# Editing a minibinder against arsenate reductase

Our target was arsenate reductase from Alphaproteobacteria.

Target sequence: MIKVYGLKNCDTCRKALKWLEMRGVEHAFHDLRADGIARADIEKFAASVGWEKLLNKASTTWRALDDAEKEGVNEKKAIALMAAHPALIKRPVFDLGGSYIVGFRDEQKAALEKSAK

Starting binder sequence: SLKARLLDQAMKDALDYLEEASREFKRTGGNVSIKAVTERVTAMLAKHDPKLAKEFADFMNPIRGESDAEQLDMAYDFVLDALDVHRERNGQ

Every structure and outcome I describe was predicted by computer, and none was measured.

## Helix 1 and the target's D106

Let's begin with E19D, in the binder's first helix, where E19 sat near a like charge, the target's D106. Computed binding hardly moved. The shorter aspartate formed a salt bridge with target R105, while binder S22 lost its hydrogen bond to that arginine and binder K26 paired with target E107. Those changes may have cancelled out. The baseline, meaning our best design so far, remained the starting sequence.

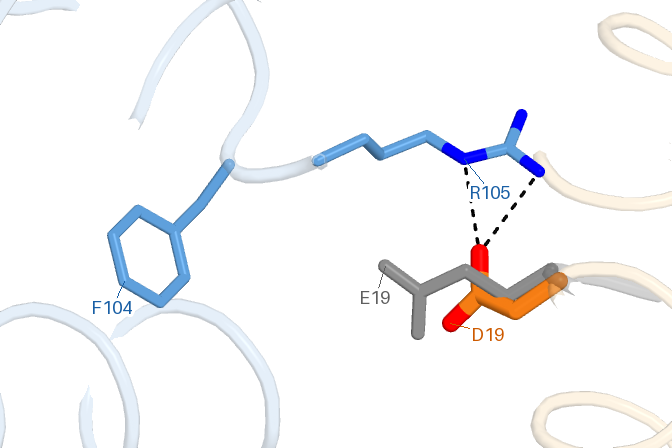
E19D is shown near target F104 and R105, with the old side chain in gray, the new one in orange and target residues in blue. Each close-up shows one of several predicted models, with close polar atoms joined by dashes; the discussion ignores those that don't recur across predictions.

A turn along the helix came R23K. The binder's arginine had a salt bridge with target D106, but also lay near the positive target K109. Predicted affinity was about the same, and we kept the baseline. The lysine only grazed D106, so perhaps an attraction and a repulsion had faded together.

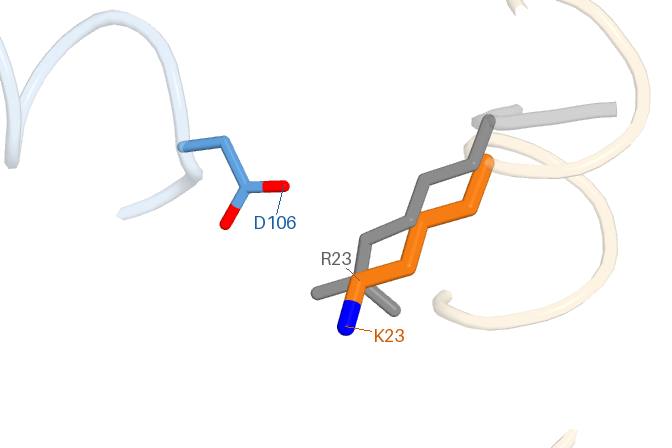
R23K is shown beside target D106.

## Helix 4 and the surface around the target's C10

The next step was L80D, in helix 4, where the leucine rested against target C10 and T12. Computed binding went up, and this became the baseline. The aspartate made a hydrogen bond to target T12 and a salt bridge with target R91. A charge at an interface needs partners to make up for the water it sheds, and this carboxylate apparently found them in a hydroxyl group and an arginine.

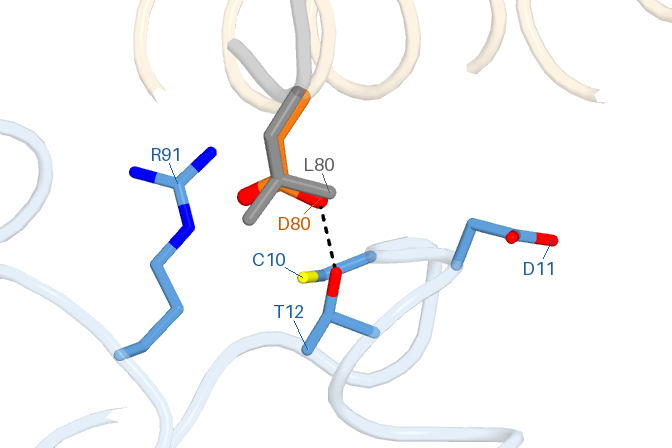
L80D is shown among target C10, D11, T12 and R91.

One turn further on, D84L made the opposite exchange, replacing an aspartate that had salt bridges with target R33 and R91. Predicted affinity increased, so the baseline now carried L80D/D84L. The leucine settled against target L7, N9 and C10, while binder E88 lost its hydrogen bond to N9 and its packing against R33. Why might giving up salt bridges pay? Covering this partly nonpolar patch was probably worth more, especially with binder D80 and D81 already beside R91.

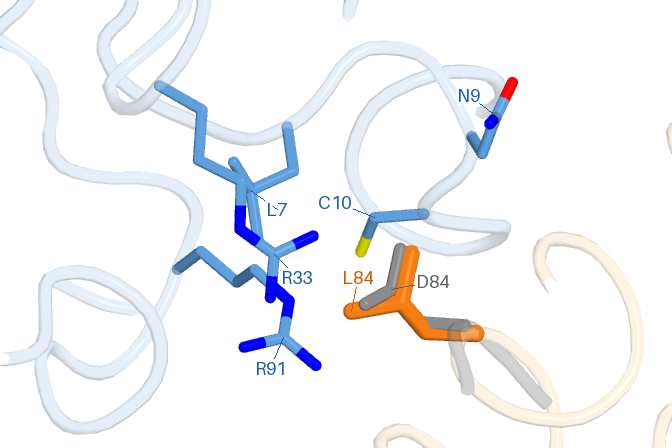
D84L is shown with target L7, N9, C10, R33 and R91.

Next door, L83Q changed a binder leucine that lay against target D11. The predicted effect was negative, and the leucine stayed. Glutamine made only faint contact with D11, and binder E19 lost both its salt bridge with target K109 and its closeness to target D106. The loss of snug packing at position 83 seemed the likeliest cause.

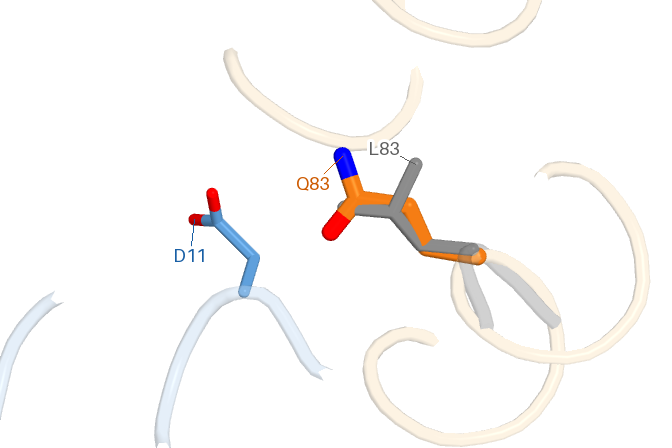
L83Q is shown next to target D11.

L83E replaced the same leucine, still resting on target D11, with glutamate. This was computed to be unfavorable and was dropped. Glutamate scarcely reached D11, binder E19 lost the same contacts, and binder R87 stopped packing against D11. You might blame repulsion between the acids, but neutral glutamine had also lowered computed binding. Lost leucine packing would explain both results.

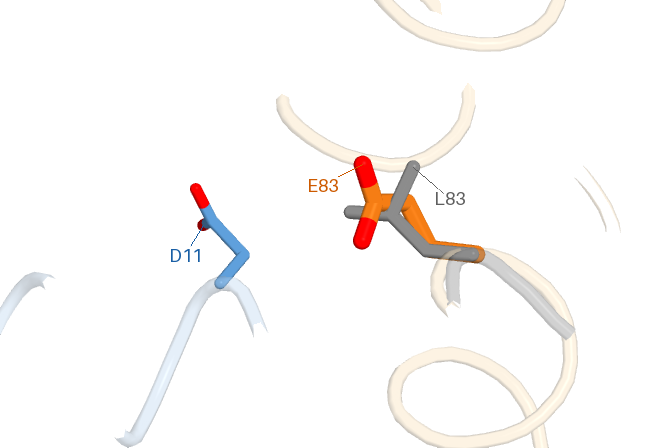
L83E is shown with target D11.

## The margins of the interface

Back in helix 1, L15S altered a leucine that just brushed target D11. Computed binding stayed level, so the baseline stood. Serine brushed target K15 instead, and binder D80 gained a hydrogen bond to the backbone of target T12. Notice that binder E19 again lost its contacts with target D106 and K109, now without a net cost. That suggested they had not been the main problem in the edits at position 83.

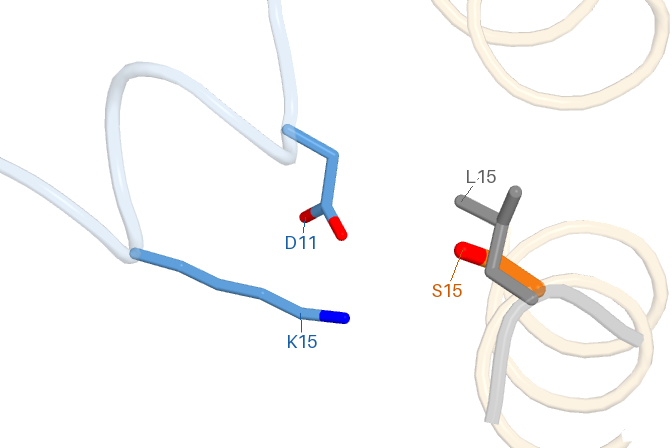
L15S is shown near target D11 and K15.

I34M took us to helix 2, where the isoleucine had no lasting contact with the target. The edit was predicted to be harmless, though it was not carried forward. Methionine found no steady partner either, presumably because this position lay outside the interface.

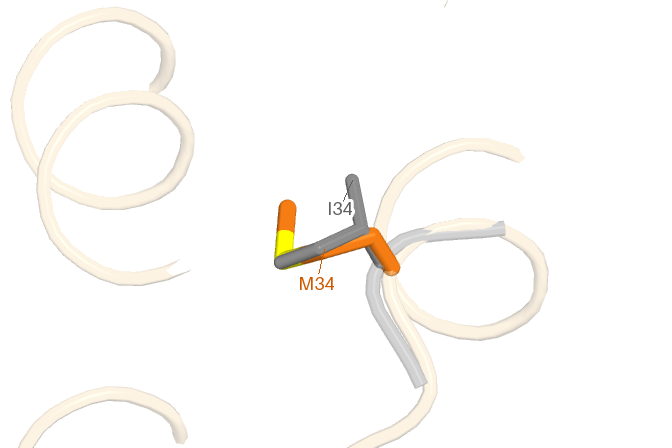
I34M is shown with no target residue close enough to draw.

In helix 4, M74L replaced a methionine that lightly touched target A58. Predicted affinity was essentially unchanged, and we kept methionine. Leucine touched A58 just as lightly, so exchanging these nonpolar side chains probably made little difference to the surface the target met.

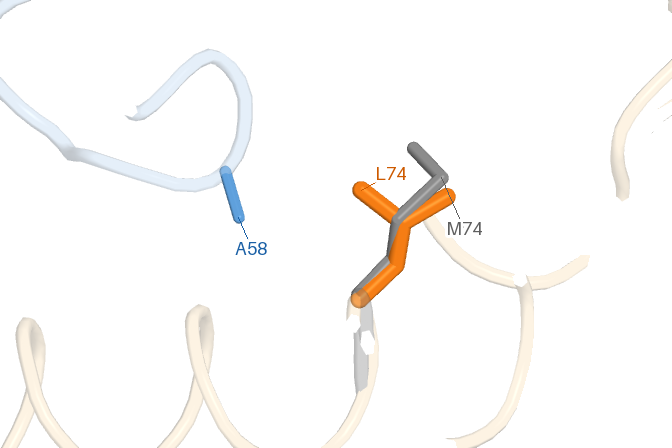
M74L is shown beside target A58.

## The target's loops around A58 and R91

F59K, in helix 3, put a lysine in place of a phenylalanine that leaned on target A58. The predicted effect was neutral, and the baseline held. The lysine made a hydrogen bond to the backbone of target K57. That polar contact may have roughly repaid the lost packing of the ring.

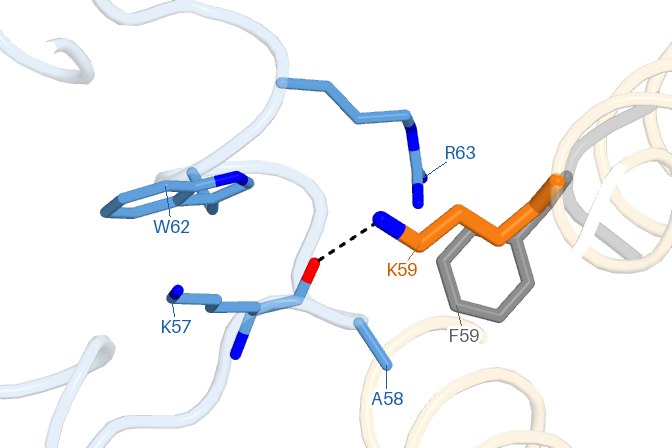
F59K is shown with target K57, A58, W62 and R63.

Then came D81Q in helix 4. The aspartate packed against target S59, hydrogen-bonded to both the backbone and side chain of target T60, and formed a salt bridge with target R91. Computed binding went down, so D81 stayed.

Glutamine did find partners, hydrogen-bonding to target N56 and R91 and lying against A58 and S59. Elsewhere, binder F59 gained contact with target R63, and binder L84 lost contact with target L7. But the bonds to T60 and the charge pairing were gone. My reading is that a short carboxylate fitted this loop in a way a longer, neutral amide could not.

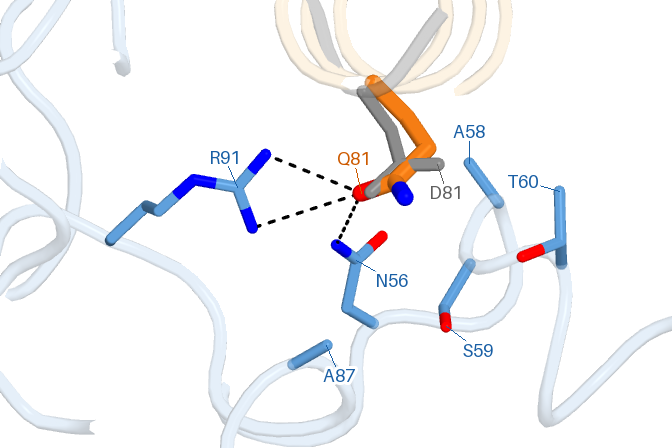
D81Q is shown among target N56, A58, S59, T60 and R91.

A turn earlier in the helix, D77N replaced an aspartate that lay against target K90 and formed a salt bridge with it. Computed binding held steady, and the edit was set aside. Asparagine made only glancing contacts with target N56, A58 and K90. The salt bridge apparently contributed little, as is often true of ion pairs that water can reach.

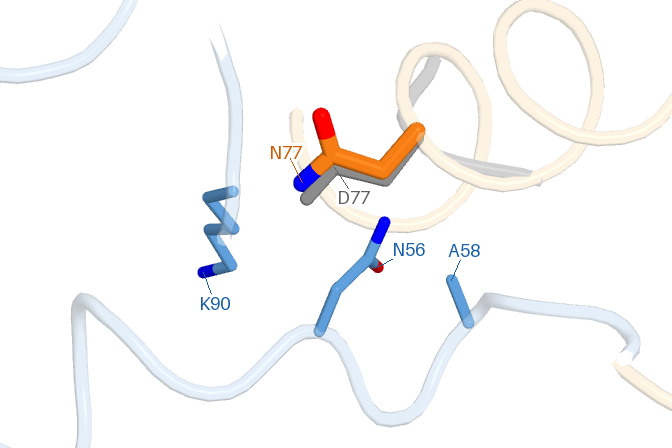
D77N is shown near target N56, A58 and K90.

## The flanks of helices 4 and 1

E88Q, toward the tip of helix 4, changed a glutamate that paired with target R33. Predicted affinity showed no real change, and the baseline stayed. Glutamine kept only a faint contact with R33, which suggested that this salt bridge was also dispensable.

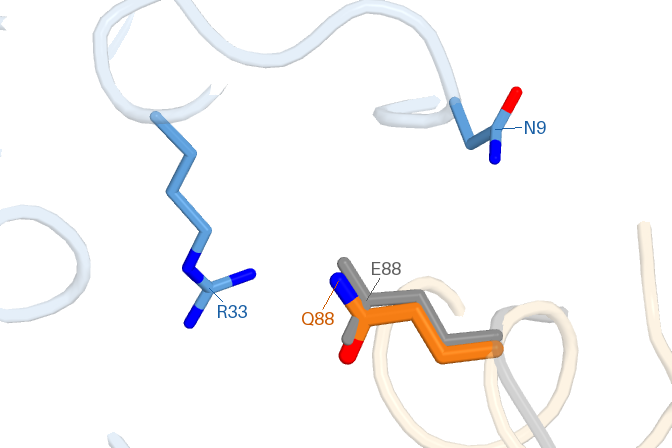
E88Q is shown with target N9 and R33.

In helix 1, L18I replaced a leucine that skimmed target R105. The edit was computed to be neutral and was not retained. Isoleucine skimmed the same arginine, so moving the branch of the side chain likely mattered little to so slight a contact.

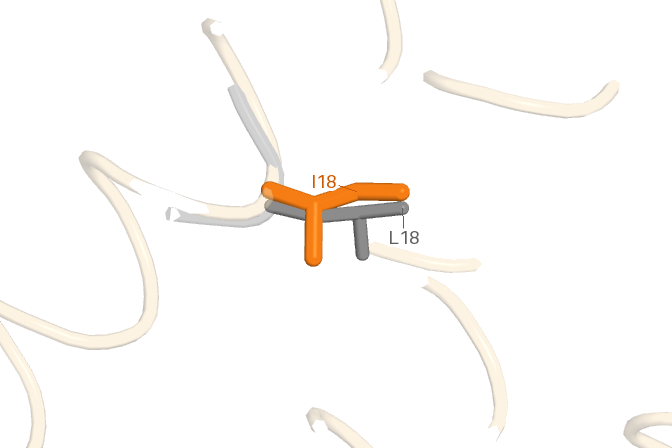
L18I is shown without target residues, none being near enough to draw.

R87Y brought us back to helix 4. The arginine hydrogen-bonded to the backbone of target N9, made both packing contact and a salt bridge with target D11, and sat near the like charge of target R14. Computed binding was about the same, so we kept arginine. Tyrosine simply lay against N9. That packing, together with relief from repulsion, may have offset the lost polar bonds.

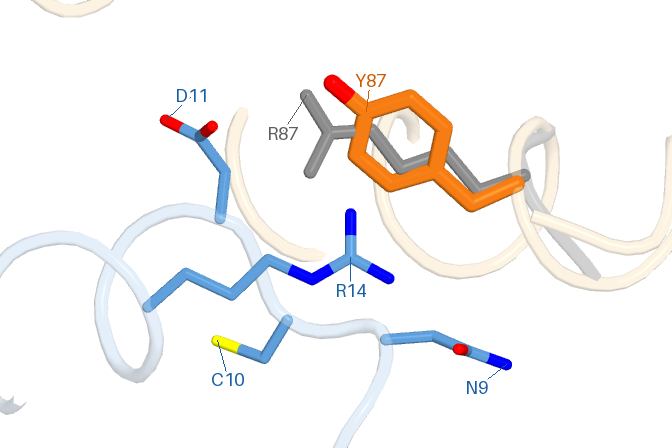
R87Y is shown among target N9, C10, D11 and R14.

K26Y, in helix 1, replaced a lysine that had a salt bridge with target E107 in the baseline. It was predicted to be neither helpful nor harmful, and lysine stayed. Tyrosine had no steady target contact, and binder Y76 stopped packing against target R105. The contacts alone did not explain why these losses cost so little.

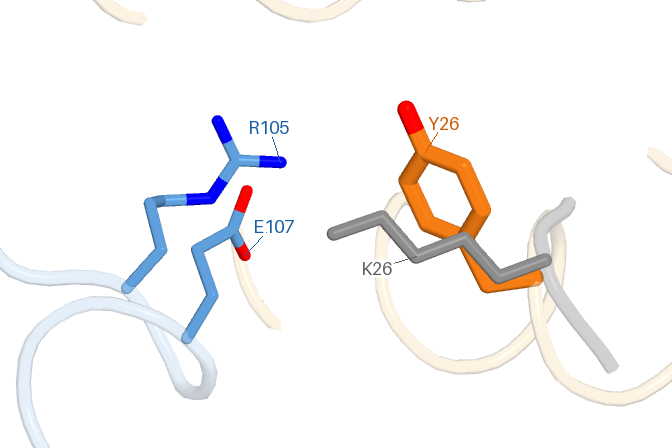
K26Y is shown near target R105 and E107.

L2I changed a leucine at the start of helix 1 that had no persistent contact with the target. Predicted affinity stayed about where it was, and the baseline was retained. Isoleucine also made no lasting contact, which probably accounted for the result.

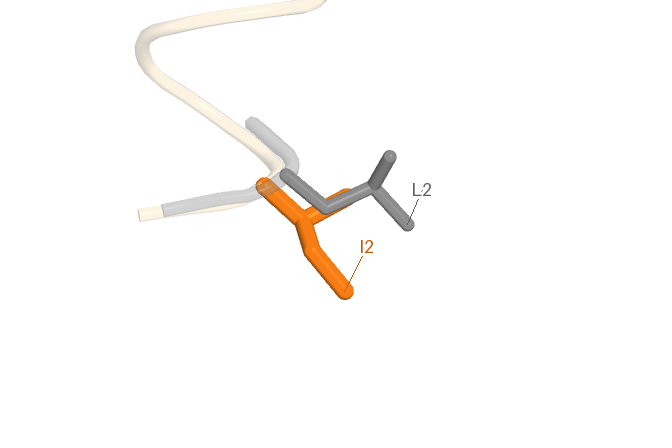
L2I is shown with no target residue within drawing range.

## The interface as a whole

The best design was L80D/D84L. Its computed binding was far better than that of the starting design, and its interface was predicted with confidence.

Final binder sequence: SLKARLLDQAMKDALDYLEEASREFKRTGGNVSIKAVTERVTAMLAKHDPKLAKEFADFMNPIRGESDAEQLDMAYDFVDDALLVHRERNGQ

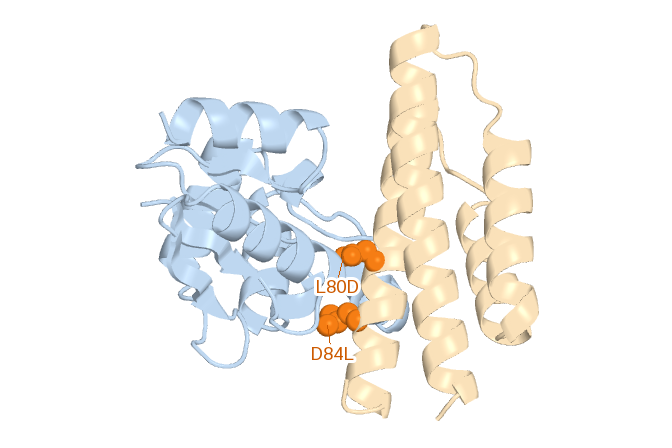
The final complex is shown with the target in pale blue, the binder in pale orange and the L80D/D84L side chains as orange spheres.

So what did this target want from a binder? The predictions favored short acids beside nonpolar side chains on helix 4. Binder D80 and D81 shared target R91, and each also hydrogen-bonded to a target threonine, T12 and T60 respectively. Leucine was favored at binder position 84, against target L7, N9 and C10, and at position 83, against target D11.

The predictions were indifferent to the single edits tried in helices 1 to 3 and at binder positions 74, 77, 87 and 88, even where a salt bridge disappeared. Binder D16, S22, D73, Y76 and F78 also met the target, but were never edited, so their importance remained open. What the predictions argued against was trading the binder's L83 for glutamine or glutamate, or its short, charged D81 for the longer, neutral glutamine.